# Designing a minibinder for an alpha/beta hydrolase from Haloredivivus sp.

Target sequence: MSEEEETINRGFILFPERNPYDMPFSDLVDYAKDQDFSVVRLDKLSEEEELDPGEYYHLLDRAVEALEEEGCNYIGAMGESMGAELLINYPGVENFEFMILWAPTEKLDEDKESFDGPVKIVHGSEDEEVDIERSEKLVEAYPKAKFSKIEDVDHELGLKAVSKSESVFLSSRM

Starting binder: RRRRRRRRYPLNEEVEEPVEDGDGVRVILSARREDGILIITVRFIREENGNERTREFLITLTPSNSSAPQ

This is the structural model for those sequences.
């Protein structure tokens, strides 16, 4: 290992259920880019009728691989709703240094691997699609989880979710 | 479970991934760059009831400011 092998090159995977180019996800990406992260967005070109977790796990593998080929050695990931559920159950979760989970739709497999890195969980108090209690319980599943409840906000969250997620990026700089 | 640590994405070329759990599933990758952004198309091809079904996904990598090609 030569030269500046101690240099940290940061990558971030954005995996929402909704369109990753729309607000508030575009704002989260802007923040990641301001923190000098390379950013991967996962997008679907065709209409999806059924979720196939295996396909999404393949996509996550490709995202990690692409970031590694760009030289990234510090990779975080964000998921929203079903995207968060997929990250929670992703067999390659150990590739991540941190996770951000917005309003996770919970279908936790009891056999999922533990994750010891920082986890930021965000949920709106008025979410009628996914009960906030799921996020409150999920916090207990991770040793370094932190939870932010956003008052008077529904499942779609908003810019406050971006603000609450910023601290996990700063941890990578300390 | 050692994967190949570094995988090159040959630009403007389709590559078929070896399928480890390939119960009739083929995975085809292609990549291109547009203004420094790496765009990877992932196609899953399945045979269902004698018919071929394709699902496509797009992975877009925007390099960081400090690592962006010049």
């Amino acid at each position: 290992m030569s030269e500046e092998e101690e240099t940290i090159n940061r990558g971030f995977i954005l995996f929402p259920e909704r369109n990753p180019y729309d607000m508030p996800f575009s704002d989260l990406v802007d923040y990641a880019k301001d923190q000098d992260f390379s950013v991967v967005r996962l997008d679907k070109l065709s209409e999806e009728e059924e979720l196939d977790p295996g396909e999404y796990y393949h996509l996550l593998d490709r995202a990690v691989e692409a970031l590694e080929e760009e030289g990234c050695n510090y990779i975080g990931a964000m998921g929203e709703s079903m995207g968060a559920e997929l990250l929670i159950n992703y067999p390659g979760v150990e590739n991540f240094e941190f996770m951000i989970l917005w309003a996770p739709t919970e279908k936790l497999d009891e056999d999922k691997e533990s994750f010891d890195g920082p986890v930021k969980i965000v949920h709106g108090s008025e979410d009628e699609e996914v009960d906030i209690e799921r996020s409150e319980k999920l916090v207990e599943a991770y040793p370094k989880a932190k939870f932010s409840k956003i008052e008077d906000v529904d499942h779609e969250l908003g810019l406050k979710a971006v603000s609450k997620s910023e601290s996990v990026f700063l941890s990578s700089r300390m | 479970r050692r994967r190949r640590r570094r995988r090159r994405y040959p630009l403007n070329e389709e590559v078929e991934e070896p399928v480890e759990d390939g119960d009739g599933v083929r995975v085809i990758l292609s990549a291109r760059r547009e203004d420094g952004i790496l765009i990877i198309t992932v196609r899953f091809i399945r045979e269902e009831n004698g018919n071929e079904r394709t699902r496509e996904f797009l992975i877009t990598l925007t390099p960081s400011n400090s690592s962006a090609p010049q």

Every complex described here is a computer model, and every binding outcome is a prediction drawn from those models rather than a measurement.

## Step 1

What do the binder mutations L38I and R46A do to the starting design, the first parent?

The modelled interface deteriorates, so the parent stays. I38 settles against target E70, but A46 cannot keep arginine's salt bridges to target D52 and E55. Losing a positive charge beside this acidic patch may outweigh the added packing.

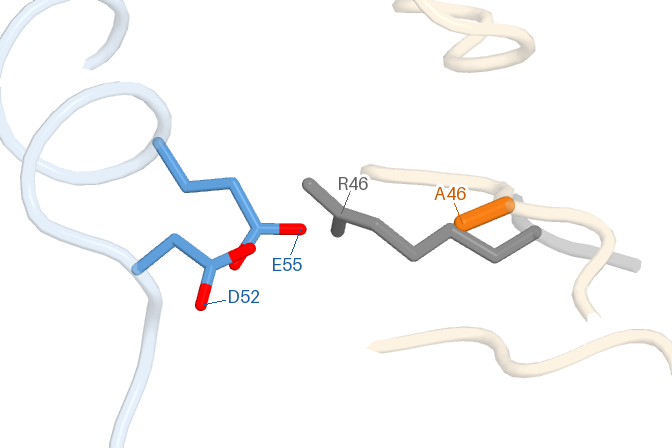
R46A near target D52 and E55, with the old side chain gray, the new one orange and target residues blue. In every panel, a dashed line is a polar contact in that particular model; the text counts only contacts that most of the models share.

## Step 2

How does the parent respond to R3E and R8K?

The modelled interface holds steady, and neither mutation is kept. Position 3 has no stable target contact with either charge. K8 loses a backbone hydrogen bond to target E69, apparently at little cost.

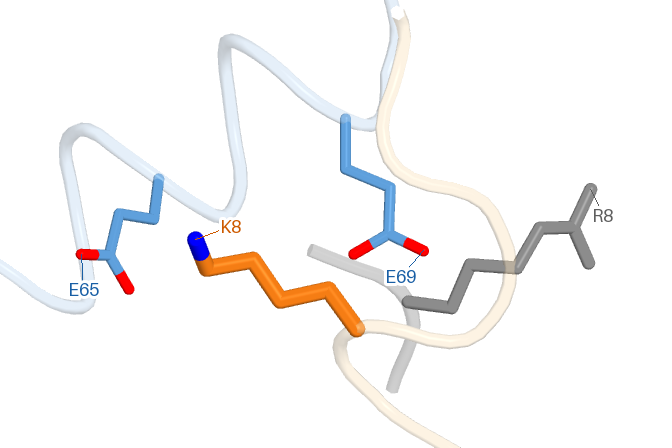
R8K beside target E65 and E69.

## Step 3

What follows from Y9F together with L58N?

The modelled interface improves, and this becomes the parent. F9 gives up tyrosine's side-chain hydrogen bonds but packs against target R62, E65 and A66, suggesting that the ring matters more than the hydroxyl. N58 keeps the backbone pairing with target D43 and adds packing against D43 and L45. Either mutation could be responsible.

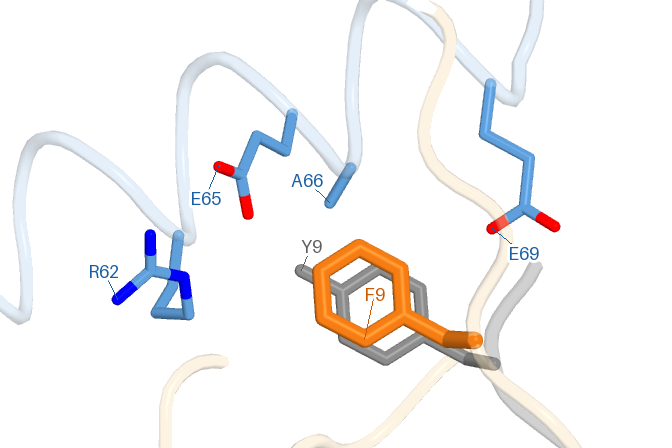
Y9F among target R62, E65, A66 and E69.

## Step 4

How do G22V, V27A, I37E and T60I fare together?

They improve the modelled interface, and all four pass into the new parent. V22 supplies a side chain where glycine has none, reaching target D52 and G54. I60 trades a hydrogen bond to target D43 for packing against Y21, while A27 and E37 only graze the target. The binder's unchanged E17 also gains a hydrogen bond to target H58 and a salt bridge to R62. The broader contact plausibly helps, though no single mutation can be credited.

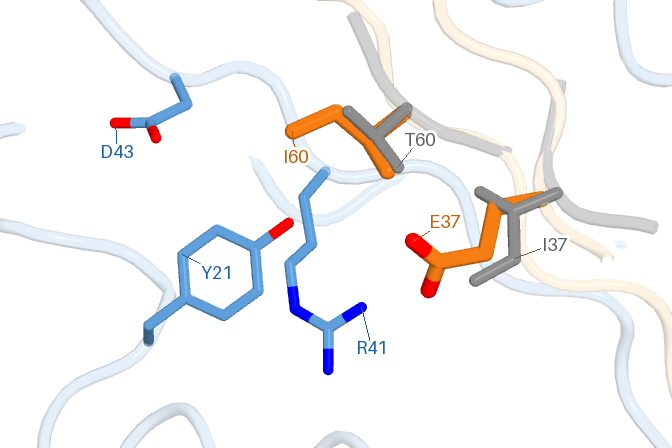
T60I and I37E with target Y21, R41 and D43.

## Step 5

What is the effect of F57R and I60Y?

The modelled interface is about the same, so the parent remains. R57 loses contact with target K44 and Y56 but still lies against L51 and L59, and hydrogen-bonds to the E49 backbone. Y60 retains target Y21 and adds a hydrogen bond to D43. Gains and losses may cancel.

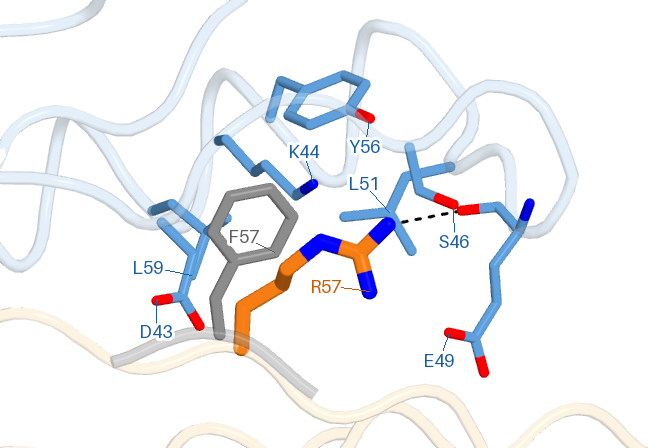
F57R near target K44, E49, L51, Y56 and L59.

## Step 6

What happens when two rings become leucines, with F44L and F57L?

Little changes in the modelled interface, and the pair is set aside. L44 keeps target L51 but loses E55, H58 and L59, while L57 keeps target L51 and L59. Smaller hydrophobic side chains seem sufficient here.

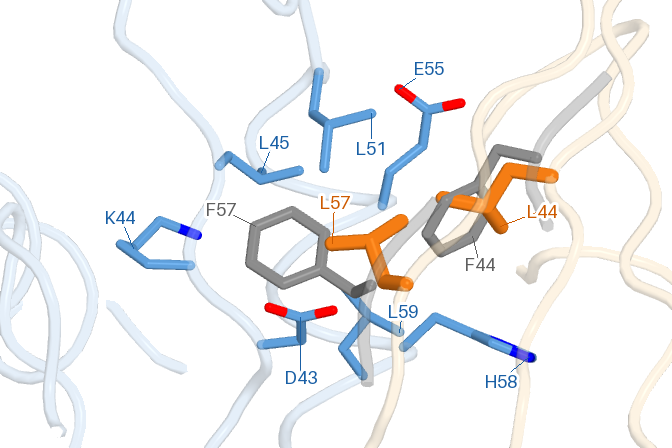
F57L and F44L facing target L51, E55, H58 and L59.

## Step 7

Where do F9H, E17H, N58L and I59F lead?

The modelled interface deteriorates, leaving the parent in place. H9 loses the ring's packing against target E65 and A66, and H17 loses the salt bridge to target R62. L58 preserves the strand pairing, while the bulkier F59 gains target V40 but loses R62 and A63. A looser hold on the target's helix is a plausible cause.

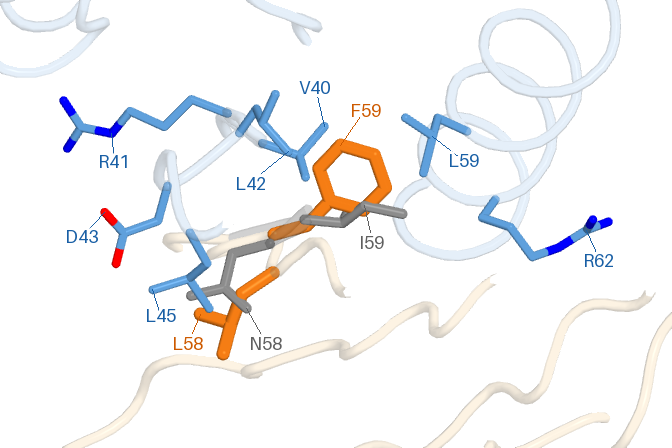
I59F and N58L near target V40, L42, D43, L45 and L59.

## Step 8

What comes of F9D, V19A, E37Y and F44P?

The modelled interface deteriorates sharply, and the variant is dropped. Its placement is too uncertain to read contacts from. In the parent, F9 covers target E65 and A66, while V19 and F44 meet target E55 and H58. Removing that packing, and putting proline in a strand, could explain the result.

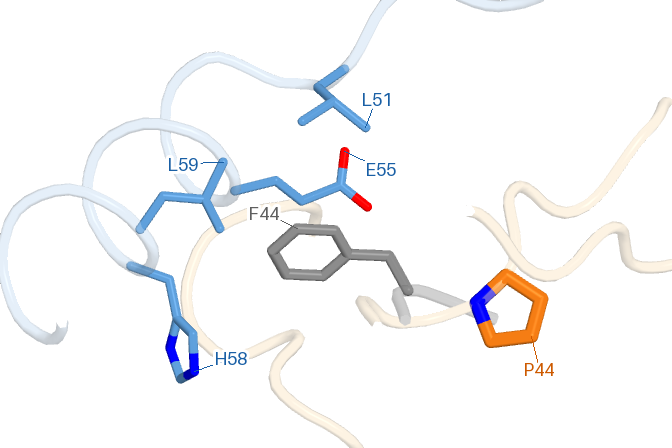
F44P with target L51, E55, H58 and L59, the variant overlaid on the parent's pose.

## Step 9

Do E56V and I60L make a difference?

The modelled interface is essentially unchanged, and the parent stands. V56 retains the backbone hydrogen bonds to target L45 and S46. L60 likewise pairs with target R41 and rests against Y21. Such backbone bonds can survive a change of side chain.

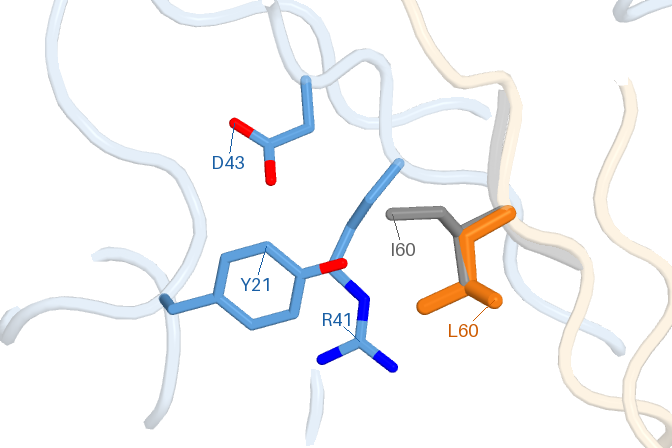
I60L beside target Y21, R41 and D43.

## Step 10

What about R7E with E17T?

The modelled interface stays level, so neither is adopted. Salt bridges from position 7 to target E65 and from position 17 to target R62 both disappear, although T17 still hydrogen-bonds to target H58. Removing R7 also relieves a like-charge approach to target R62, which may compensate.

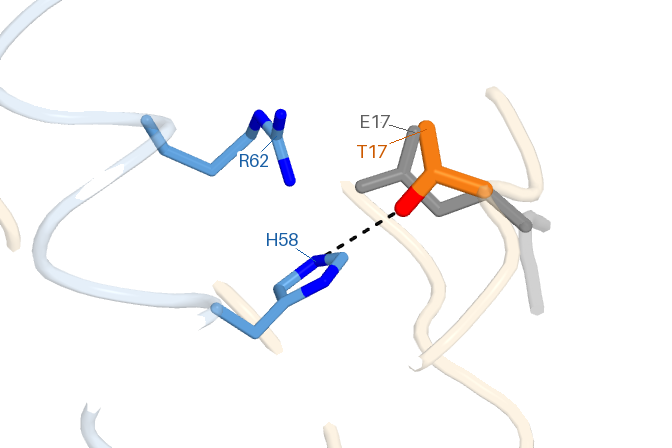
E17T near target H58 and R62.

## Step 11

How does the design take R8Y, R53M, I59K and L61A?

A large deterioration of the modelled interface follows, and the parent is retained. Y8, like arginine, only brushes target E69, and M53 loses a salt bridge to target E49. K59 leaves target L42, L59, R62 and A63 and forms a salt bridge with E70, while A61 loses leucine's packing against target V40, A66, L67 and E70. The binder shifts, with its E56 pairing to target D43 instead of L45. This suggests that hydrophobic residues at 59 and 61 hold the strand in register.

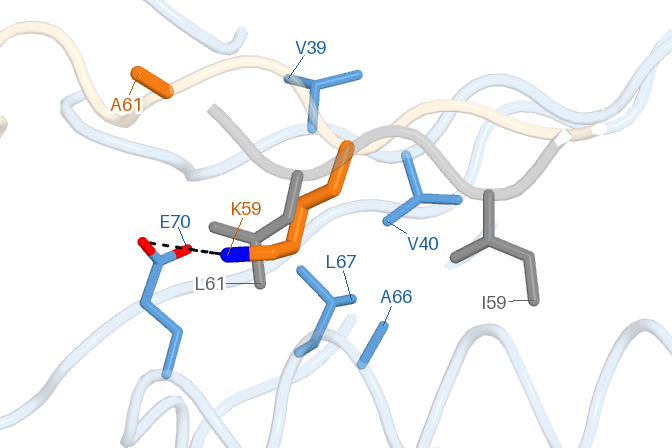
I59K and L61A near target V40, A66, L67 and E70, the parent overlaid on the new pose.

## Step 12

What changes with T41L and N65D?

The modelled interface barely moves, and neither mutation carries forward. Position 41 only skims target L45 either way. D65 loses a backbone hydrogen bond to target D36, which seems dispensable.

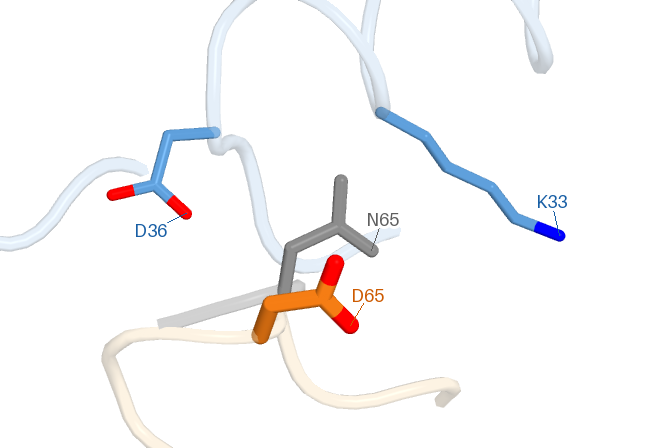
N65D beside target K33 and D36.

## Step 13

What results from R5L, F44L, E47A and I60T?

The modelled interface is comparable, so the parent continues. Positions 5 and 47 make no lasting target contact, and L44 keeps target L51 and E55. T60 swaps packing against target Y21 for a hydrogen bond to it, apparently a fair exchange.

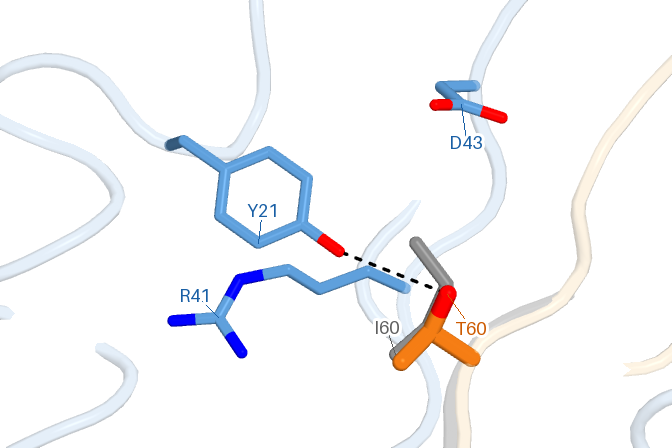
I60T with target Y21, R41 and D43.

## Step 14

How do F9N, F57I, I60Y and S64N play out?

The modelled interface deteriorates severely, and the set is discarded. The binder's N9 loses its hold on target E65 and A66, and neighbouring R7 loses its salt bridge to target E65. I57 keeps target L51 and L59, Y60 loses target Y21, and N64 adds hydrogen bonds, including to the target's own N9 and R10. Since other mutations at 57 and the same tyrosine at 60 are tolerated in earlier steps, losing the ring at 9 is the leading suspect.

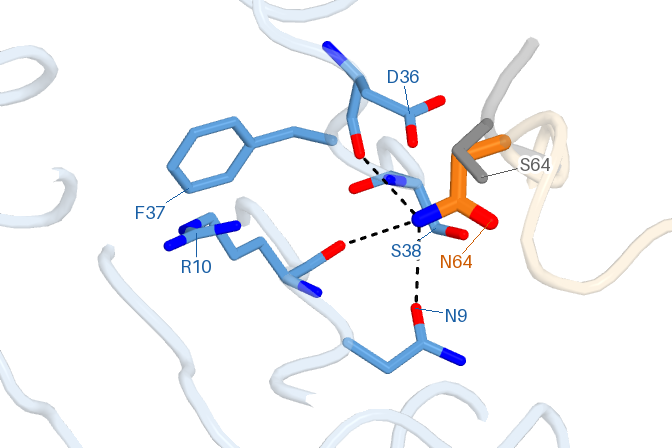
S64N among target N9, R10, D36, F37 and S38.

## Step 15

What do R33H and F57L do?

They leave the modelled interface much as it is, and the parent stays. H33 gives up only a marginal contact with target E70. L57 loses target K44 and Y56 but again keeps L51 and L59, which may be enough.

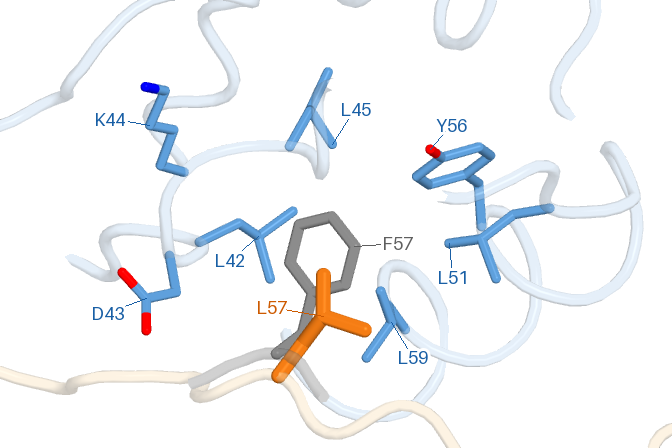
F57L near target K44, L51, Y56 and L59.

## Step 16

How do D21G and N65P compare with the parent?

The modelled interface neither improves nor deteriorates, so they are not kept. Position 21 makes no stable target contact. Proline has no backbone NH, and P65 replaces the hydrogen bond to target D36 with packing against K33 and D36.

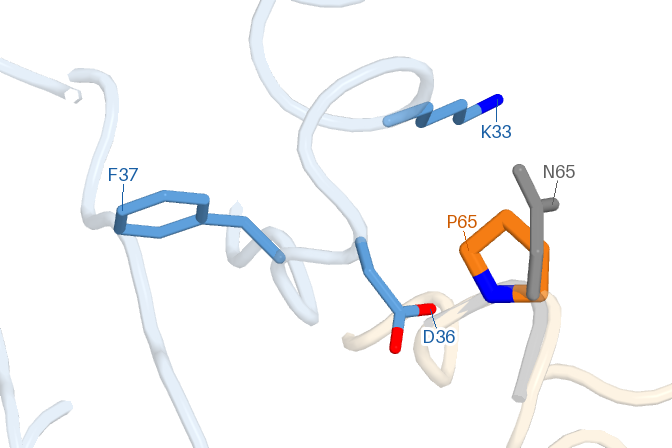
N65P beside target K33, D36 and F37.

## Step 17

What is the outcome of V25L, E37M, F57M and L61E?

The modelled interface deteriorates, and the parent is kept. L25 still meets target E55, M37 loses a faint contact with target R41, and M57 retains only target L59. E61 loses target L67 and places a negative charge near E70, in a largely hydrophobic site. That mismatch probably contributes.

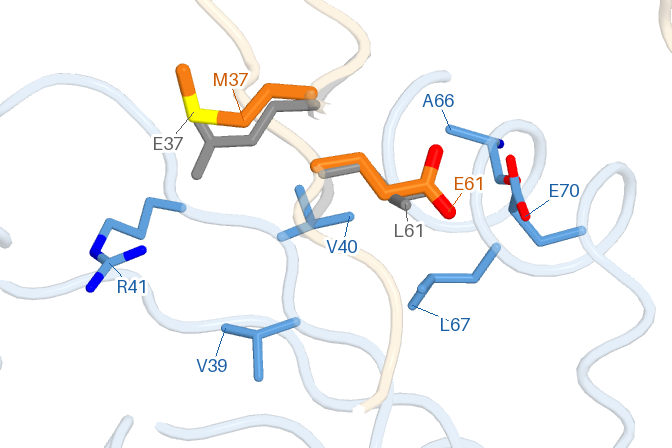
L61E and E37M near target V40, R41, A66, L67 and E70.

## Step 18

What happens with R7M, V19Q, F44S and N58Y?

Here the modelled interface deteriorates, so the parent remains. M7 loses the salt bridge to target E65, and Y58 keeps its pairing with target D43 but loses L45. Q19 leaves target E55 and H58, while S44 replaces broad packing with a hydrogen bond to target E55. The binder's V22 and V25 also lose contact, suggesting that this patch needs hydrophobic cover.

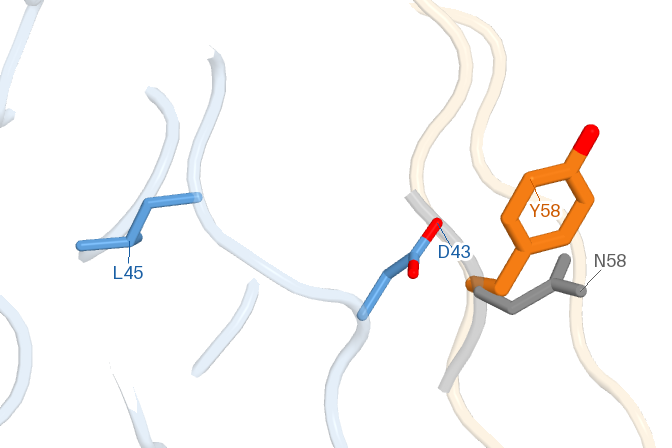
N58Y beside target D43 and L45.

## What this target wants

The best design comes from step 4 and carries Y9F, G22V, V27A, I37E, L58N and T60I.

Final binder: RRRRRRRRFPLNEEVEEPVEDVDGVRAILSARREDGELIITVRFIREENGNERTREFNIILTPSNSSAPQ

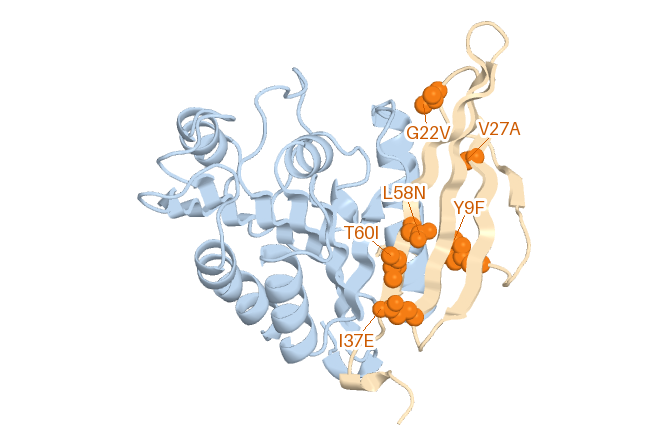
The final complex, with the target pale blue, the binder pale orange and side chains that differ from the start as orange spheres.

The predictions favor a binder strand, residues 56 to 62, that pairs through its backbone with the target's V39 to L45 stretch. They favor aliphatic side chains at binder positions 59 and 61, facing target V40, L42, L59, A63, A66 and L67. On the target's helix, they favor an aromatic ring at binder position 9 against E65 and A66, and hydrophobic residues at 19 and 44 around E55 and H58.

Leucine serves at binder positions 44 and 57, while 60 and 65 accept varied side chains, and the salt bridges from 7 and 17 appear optional. The predictions argue against polar replacements for F9, charge at 59 or 61, alanine at 61, and serine or proline at 44. Each of these is tested only alongside other mutations, so its individual cost remains an inference.